Designing an antibody Fv against a protein adenylyltransferase

The target is a protein adenylyltransferase, or possibly one domain of it: MHPLICEKISEIARVARRRRVRRLGIFGSATSDRFDPAASDIDFVVEFEPMTPAEHAEAYFGLAEDLARLFCRKIDLVERSAIRNPIFRESVEGTCKDVYAVA

The starting Fv, with heavy (H:) and light (L:) chains each numbered sequentially, is: VH: QVQLVQSGAEVKKPGASVKVSCKASGYTFTIYAINWMRQAPGQGLEWMGWIYAELDLITYADKFQGRVTFTLDTSISTAYMELSRLRSDDTAVYYCARTGSYEDPTGNGFDIWGQGTLVTVSS VL: DVVMTQSPLSLPVTLGQPASISCRSSQSLVLIDGENDLHWYLQKPGQSPQLLIYLVSNRFSGVPDRFSGSGSGTDFTLKISRVEAEDVGVYYCMQNKNNRPTFGQGTKLEIK

This is the structural model for those sequences.
Amino acid sequence: MHPLICEKISEIARVARRRRVRRLGIFGSATSDRFDPAASDIDFVVEFEPMTPAEHAEAYFGLAEDLARLFCRKIDLVERSAIRNPIFRESVEGTCKDVYAVA
Amino acid sequence: QVQLVQSGAEVKKPGASVKVSCKASGYTFTIYAINWMRQAPGQGLEWMGWIYAELDLITYADKFQGRVTFTLDTSISTAYMELSRLRSDDTAVYYCARTGSYEDPTGNGFDIWGQGTLVTVSS
Amino acid sequence: DVVMTQSPLSLPVTLGQPASISCRSSQSLVLIDGENDLHWYLQKPGQSPQLLIYLVSNRFSGVPDRFSGSGSGTDFTLKISRVEAEDVGVYYCMQNKNNRPTFGQGTKLEIK
């Protein structure tokens, strides 16, 4: 886990709680030594609390905006339940590291 | 009641190691980060690092990188700080403290502190 | 690292009189949600530090209302409206914006 992520762990928790996230992880380069803190995108995988479609859309886009603002860079936000490609799912699960979870 | 209780005072020789324990009670240990600080006699507070069990994350202050190790035993709600290659200027009171949880955060404030553990390093 | 500078470092005060402690940070302490990640602690003689004020101005549980905090960005102030004997000790400000906390040098409050 790159120090940039550890530095923001408390703010991630504040954002995630506000957006009714149940679990948030990072995957891809942000979990490796290849991460460039000046330039790399950050890939997130999310699970939300149960909610209506309107609430879900607001939570998803709001979370993406909040995370992009927090890290001052492009982020990708993937919803775990929406992953249909098994190769992609395996890649996400193989590199995923939790940064927020409701107990 | 919510509290952190630390192990007792220790006297060590230069070059030795010390391991201080911090036992939590009255709350869900794993969802709070434990921070370690020290305070040399007559001096201010110095942060050494933190450990966060639920996320399996650790951060060490640069000054202590390579000499300090944090561990947990979640079965007994206890955090440990081990400082190696002790020298006389490591003489201090060592504190553990928790950061507020993400469910009721105090904005990274340390709301509960252990009572402190005096470690004396002398020849 | 963010440097925290307190003034004064020694604060003799007459009982019943007000006291004020300044804390300045080398970087802005503003979080993404607009809060400032600045906290105050009191370490009474022979005791561990105890949380007094969190997020600039919120009194922690059990803290008397004669304590108040203010400020934003890089400049913060702790005030005691009427100093009591139990207020003796060392006051620390702390920032923890990037989860790498740093403390001010401490302000020793004494009754004169």

All structures here, and the outcomes judged from their interfaces, are computed rather than measured.

L:Leu31, in CDR-L1, rests against the target's Glu11. Does the L:L31Y mutant show higher predicted affinity than the starting design, our incumbent? No, far lower. The mutant cannot be placed reliably on the target, so its contacts are unknown. Perhaps a rigid tyrosine ring is too large for the space leucine fills beside the helix.

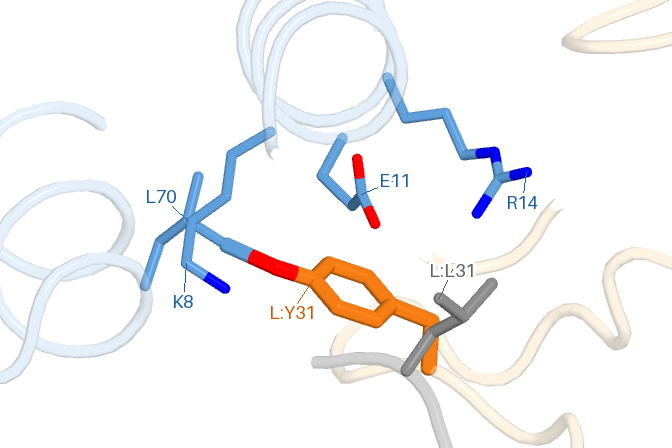
L:L31Y, with the old side chain gray, the new one orange, and target Lys8, Glu11, Arg14 and Leu70 blue. Only one of the repeated predictions is pictured each time, with dashes for its possible hydrogen bonds; the discussion ignores those that don't recur across predictions.

Neither H:Ala33 in CDR-H1 nor H:Gly109 in CDR-H3 steadily touches the target. Is the mutant with H:A33P and H:G109T predicted to be the better binder? No, it is predicted comparable, and the incumbent stays. The new residues make no steady contact either, which may explain the indifference. Elsewhere, H:Leu57 picks up target Cys6, while L:Asn99 loses a hydrogen bond to the backbone of target Glu7.

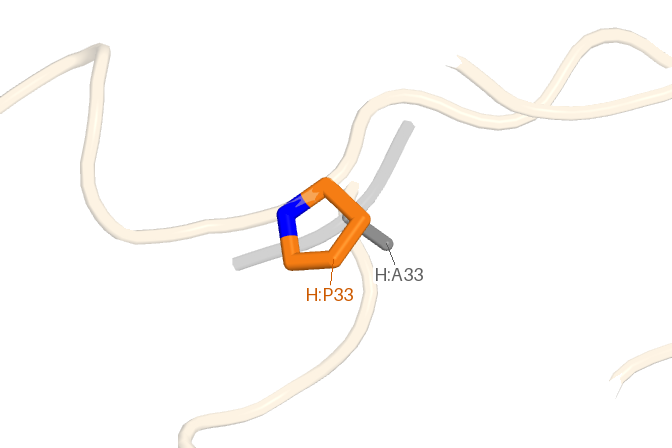
H:A33P, with no target residue near enough to draw.

L:Asn99, in CDR-L3, hydrogen-bonds to the target's Ser10 and to its backbone at Cys6 and Glu7. Would you expect L:N99G to improve, impair or maintain binding? It likely impairs it severely. No dependable binding geometry emerges. Glycine has no side-chain amide to offer those partners, and may also loosen the loop.

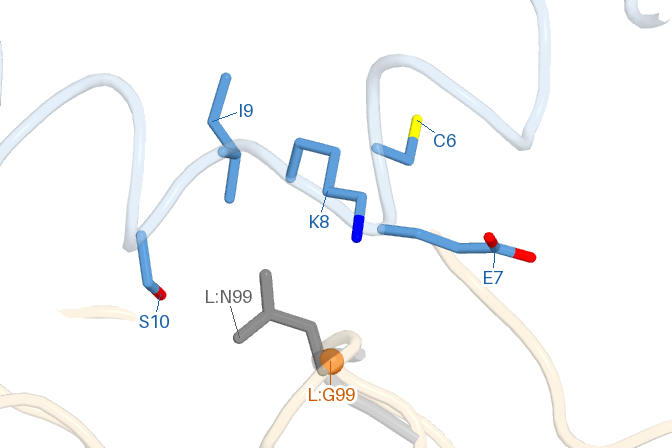
L:N99G, laid onto the earlier design's pose, beside target residues Cys6 through Ser10.

H:Leu55, in CDR-H2, lies against target Ile9, Asp98 and Val99, while H:Asp104, in CDR-H3, grazes target Arg17. Is the mutant with H:L55V and H:D104Y predicted to bind worse than the incumbent? Yes, worse, and its placement is uncertain. Valine may be too short to span the target's helix and strand, though the new tyrosine could also be responsible.

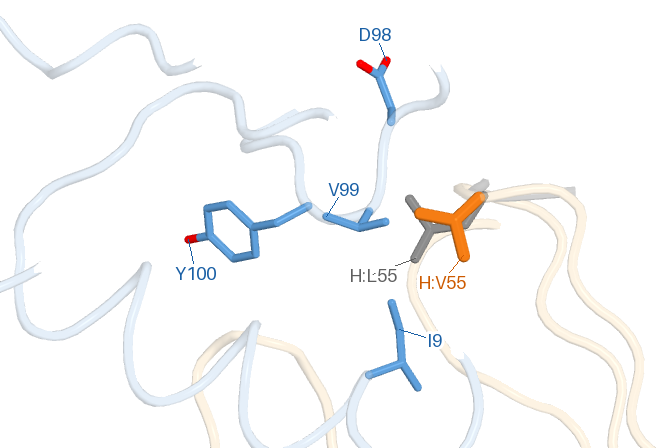
H:L55V with target Ile9, Asp98, Val99 and Tyr100.

H:Glu103, in CDR-H3, only brushes target Arg17 and Val102. Does H:E103Y improve the fit at the interface? No, predicted binding is about unchanged, and the edit is not kept. The tyrosine leans on target Val102 and Ala103 and hydrogen-bonds to the latter's backbone, while H:Asp56 gains a salt bridge to target Lys97. These added contacts do not explain the flat result, though a possibly mobile chain end may offer little reward.

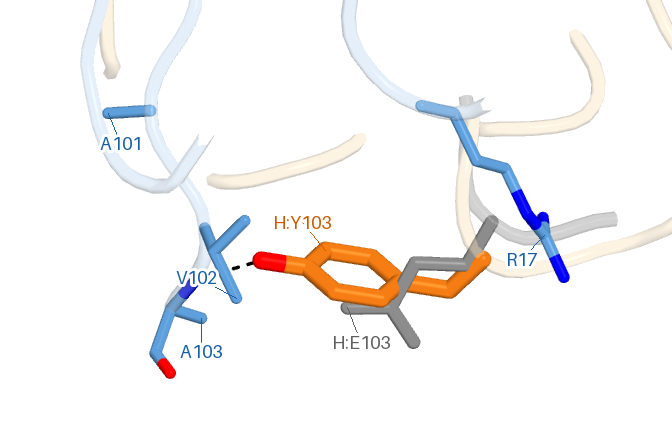
H:E103Y with target Arg17, Ala101, Val102 and Ala103.

Return to L:Asn99 and its hydrogen bonds to target Cys6, Glu7 and Ser10. Does L:N99Y enhance predicted affinity over the incumbent? No, it greatly diminishes it, leaving no trustworthy model of the complex. Since both glycine and tyrosine fare badly, the position seems to need a compact polar group at asparagine's reach.

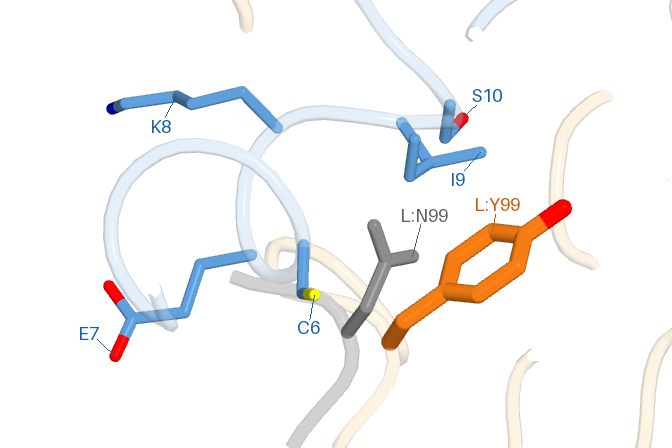
L:N99Y with target residues Cys6 through Ser10.

H:Ile31, in CDR-H1, scarcely reaches target Ala103, while L:Asp33, in CDR-L1, forms a salt bridge with target Arg14. Are H:I31M and L:D33W together predicted to make a better binder? No, a far worse one, whose contacts cannot be read with confidence. Trading a charge partner of arginine for a bulky neutral ring is a plausible cause, but the two edits are not separated.

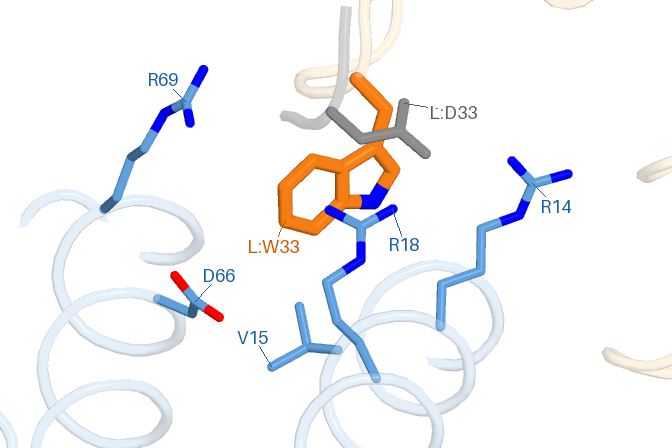
L:D33W with target Arg14, Val15, Arg18, Asp66 and Arg69.

L:Ile32, in CDR-L1, nestles against target Glu11, Arg69 and Leu70, and its backbone hydrogen-bonds to that glutamate. L:Asn98, in CDR-L3, touches target Glu7 and hydrogen-bonds to target Lys8. Should L:I32K with L:N98K improve, impair or maintain binding? The pair likely impairs it greatly, and the prediction settles on no clear arrangement. Despite the nearby glutamates, either lysine could be repelled by target Arg69 or Lys8, and isoleucine's hydrophobic packing may be missed.

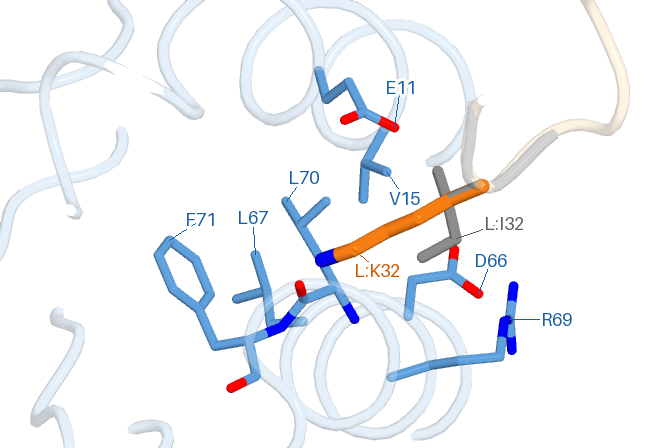
L:I32K, laid onto the earlier design's pose, among target residues including Glu11, Val15, Arg69 and Leu70.

Consider L:Leu31 again, resting on target Glu11. Is L:L31F predicted to bind worse than the incumbent? Yes, far worse, with no reliable placement. Phenylalanine lacks tyrosine's hydroxyl yet also suffers badly, which suggests that the aromatic ring itself fits poorly.

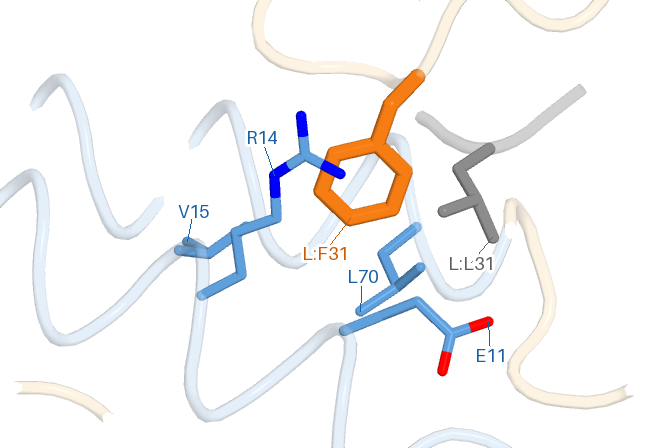
L:L31F with target Glu11, Arg14, Val15 and Leu70.

In CDR-H2, H:Trp50 skims target Cys6 and Ile9, and H:Leu57 sits against target Met1 and Ile9. Do H:W50E and H:L57F improve complementarity? No, predicted binding worsens, and the new contacts are uncertain. A charge beside this hydrophobic patch could be costly, as could a larger ring, and this mutant cannot tell us which matters.

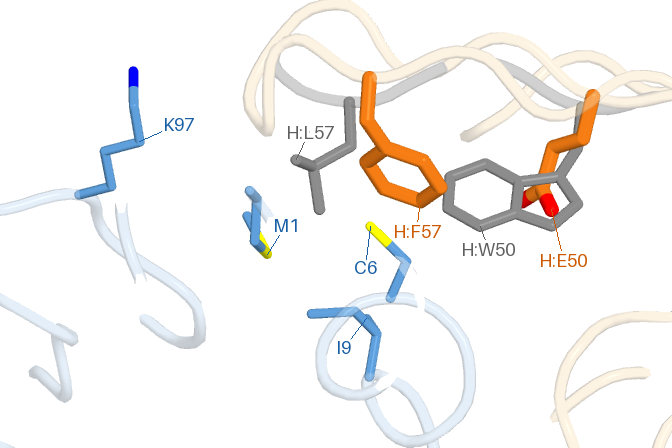
H:L57F and H:W50E with target Met1, Cys6, Ile9 and Lys97.

H:Ala33 has no steady target contact, and L:Glu35, in CDR-L1, only just meets target Arg14. Does the mutant with H:A33P and L:E35D show enhanced predicted affinity? Yes, greatly enhanced, and both edits pass into a new incumbent. L:Asp35 now lies against Arg14 and forms a salt bridge with it, while H:Leu55 gains contact with target Tyr100. The shorter acid plausibly holds its charge where the arginine can use it. The proline still makes no steady contact and brought no gain alongside H:G109T, but an indirect contribution cannot be excluded.

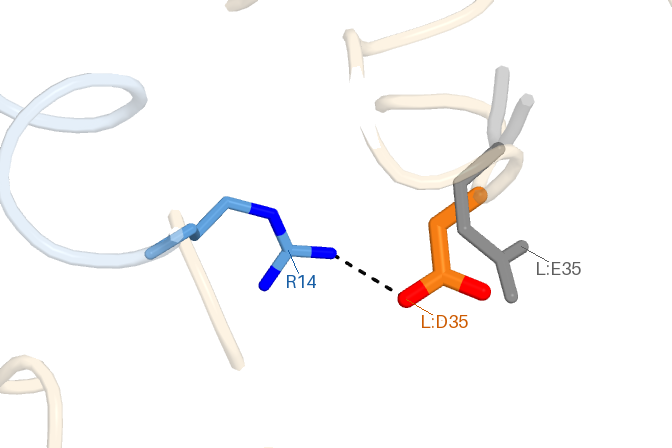
L:E35D with target Arg14.

In this incumbent, H:Asp56 of CDR-H2 holds target Lys97 by a salt bridge and a backbone hydrogen bond, and L:Asp33 presses against target Arg14 in another salt bridge. Is the mutant with H:D56I and L:D33G predicted to be the better binder? No, it is predicted far worse. Neither new residue steadily touches the target. L:Asp35 also loses its bridge to Arg14, and L:Leu31 its contact there, while H:Tyr102 shifts from target Val102 to Ala13. New hydrogen bonds to Arg14 from H:Asn108 and the H:Gly107 backbone apparently cannot replace the lost charge pairs, though each edit's share is unknown.

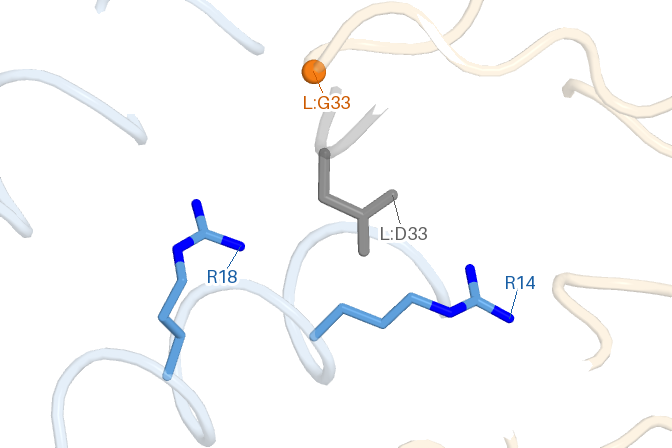
L:D33G with target Arg14 and Arg18.

H:Tyr102, in CDR-H3, lies against target Tyr100 and Val102. Will H:Y102F improve, impair or maintain binding? It likely maintains it, and the incumbent stays. Phenylalanine touches target Ala13 and Tyr100, and its backbone hydrogen-bonds to target Arg17. The ring thus seems to matter more than the hydroxyl.

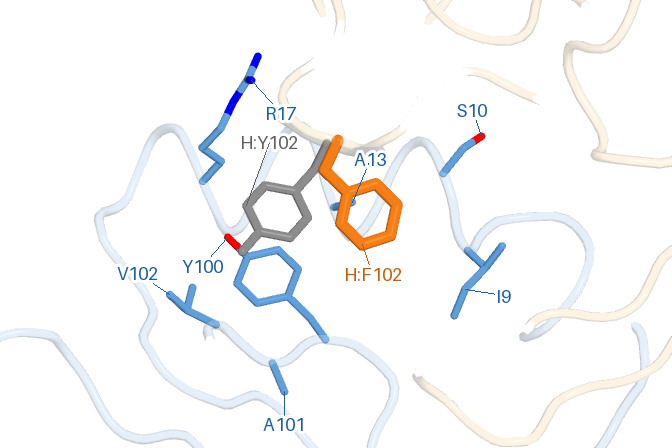
H:Y102F among target residues including Ala13, Arg17, Tyr100 and Val102.

H:Leu55 now covers target Ile9, Asp98, Val99 and Tyr100. Both it and H:Asp56 hydrogen-bond through their backbones to target Lys97, whose charge the aspartate also pairs. Is the mutant with H:L55N and H:D56S predicted to bind worse than the incumbent? Yes, much worse, and no convincing complex appears. Making the leucine polar and removing the acid could each weaken the hold on the target's strand.

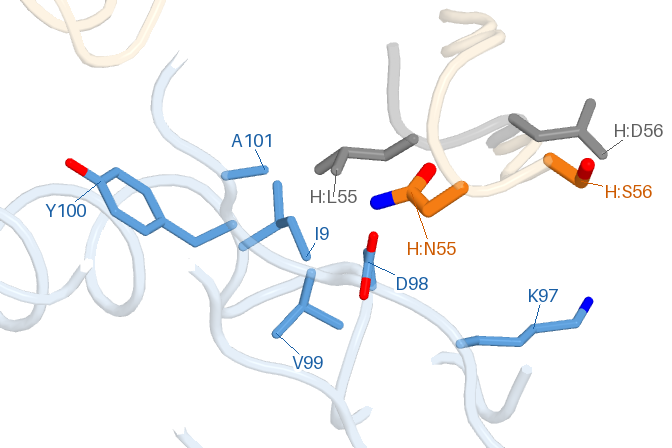
H:L55N and H:D56S with target Ile9 and Lys97 through Ala101.

H:Asn108, in CDR-H3, hydrogen-bonds to target Ser10. Does H:N108D improve complementarity? Yes, predicted binding improves, and this mutant becomes the incumbent. Aspartate keeps the bond to Ser10. L:Asn98 regains its contacts with target Glu7 and Lys8, and L:Asn99 settles against Glu7 while giving up its bonds to the target's backbone at Cys6 and Glu7. A charged acceptor may hold the serine hydroxyl more firmly, though the gain could also come from the shifted light-chain contacts.

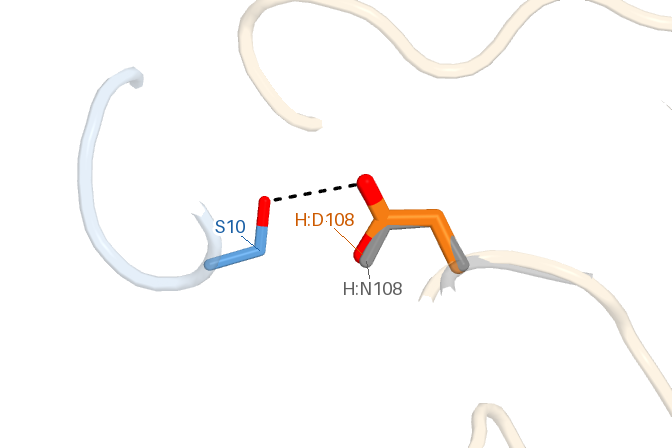
H:N108D with target Ser10.

The best design overall carries H:A33P, H:N108D and L:E35D. Its interface is modelled with confidence, and it is predicted to bind far better than the start.

Its sequence is: VH: QVQLVQSGAEVKKPGASVKVSCKASGYTFTIYPINWMRQAPGQGLEWMGWIYAELDLITYADKFQGRVTFTLDTSISTAYMELSRLRSDDTAVYYCARTGSYEDPTGDGFDIWGQGTLVTVSS VL: DVVMTQSPLSLPVTLGQPASISCRSSQSLVLIDGDNDLHWYLQKPGQSPQLLIYLVSNRFSGVPDRFSGSGSGTDFTLKISRVEAEDVGVYYCMQNKNNRPTFGQGTKLEIK

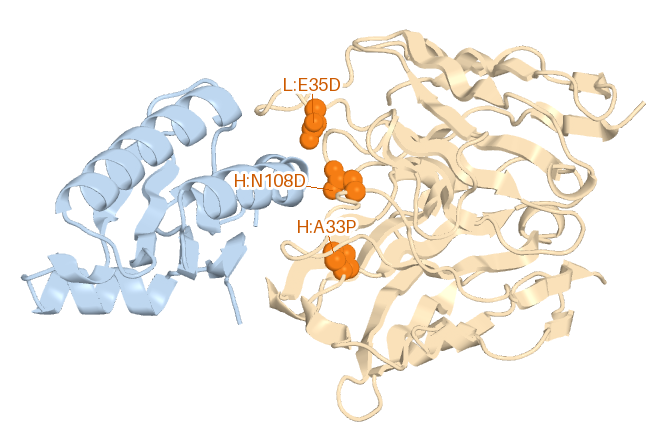
The whole final complex, with the target pale blue, the binder pale orange, and side chains that differ from the start as orange spheres.

What, then, does this target want? The predictions favor short acids facing its basic and polar groups: L:Asp33 and L:Asp35 at target Arg14, H:Asp56 at target Lys97, and H:Asp108 at target Ser10. They favor aliphatic side chains alongside, with L:Leu31 and L:Ile32 around target Glu11, and H:Leu55 and H:Leu57 around target Ile9. They also favor a compact amide, L:Asn99, against the start of the target's first helix, and accept either tyrosine or phenylalanine at H:102.

They disfavor aromatic rings at L:31 and either glycine or tyrosine at L:99. With less certainty, because the edits come in pairs, they also disfavor removing the salt-bridging acids, shortening H:Leu55 or making it polar, and putting charges beside hydrophobic patches. Extra contact with the end of the target chain brings no clear predicted gain.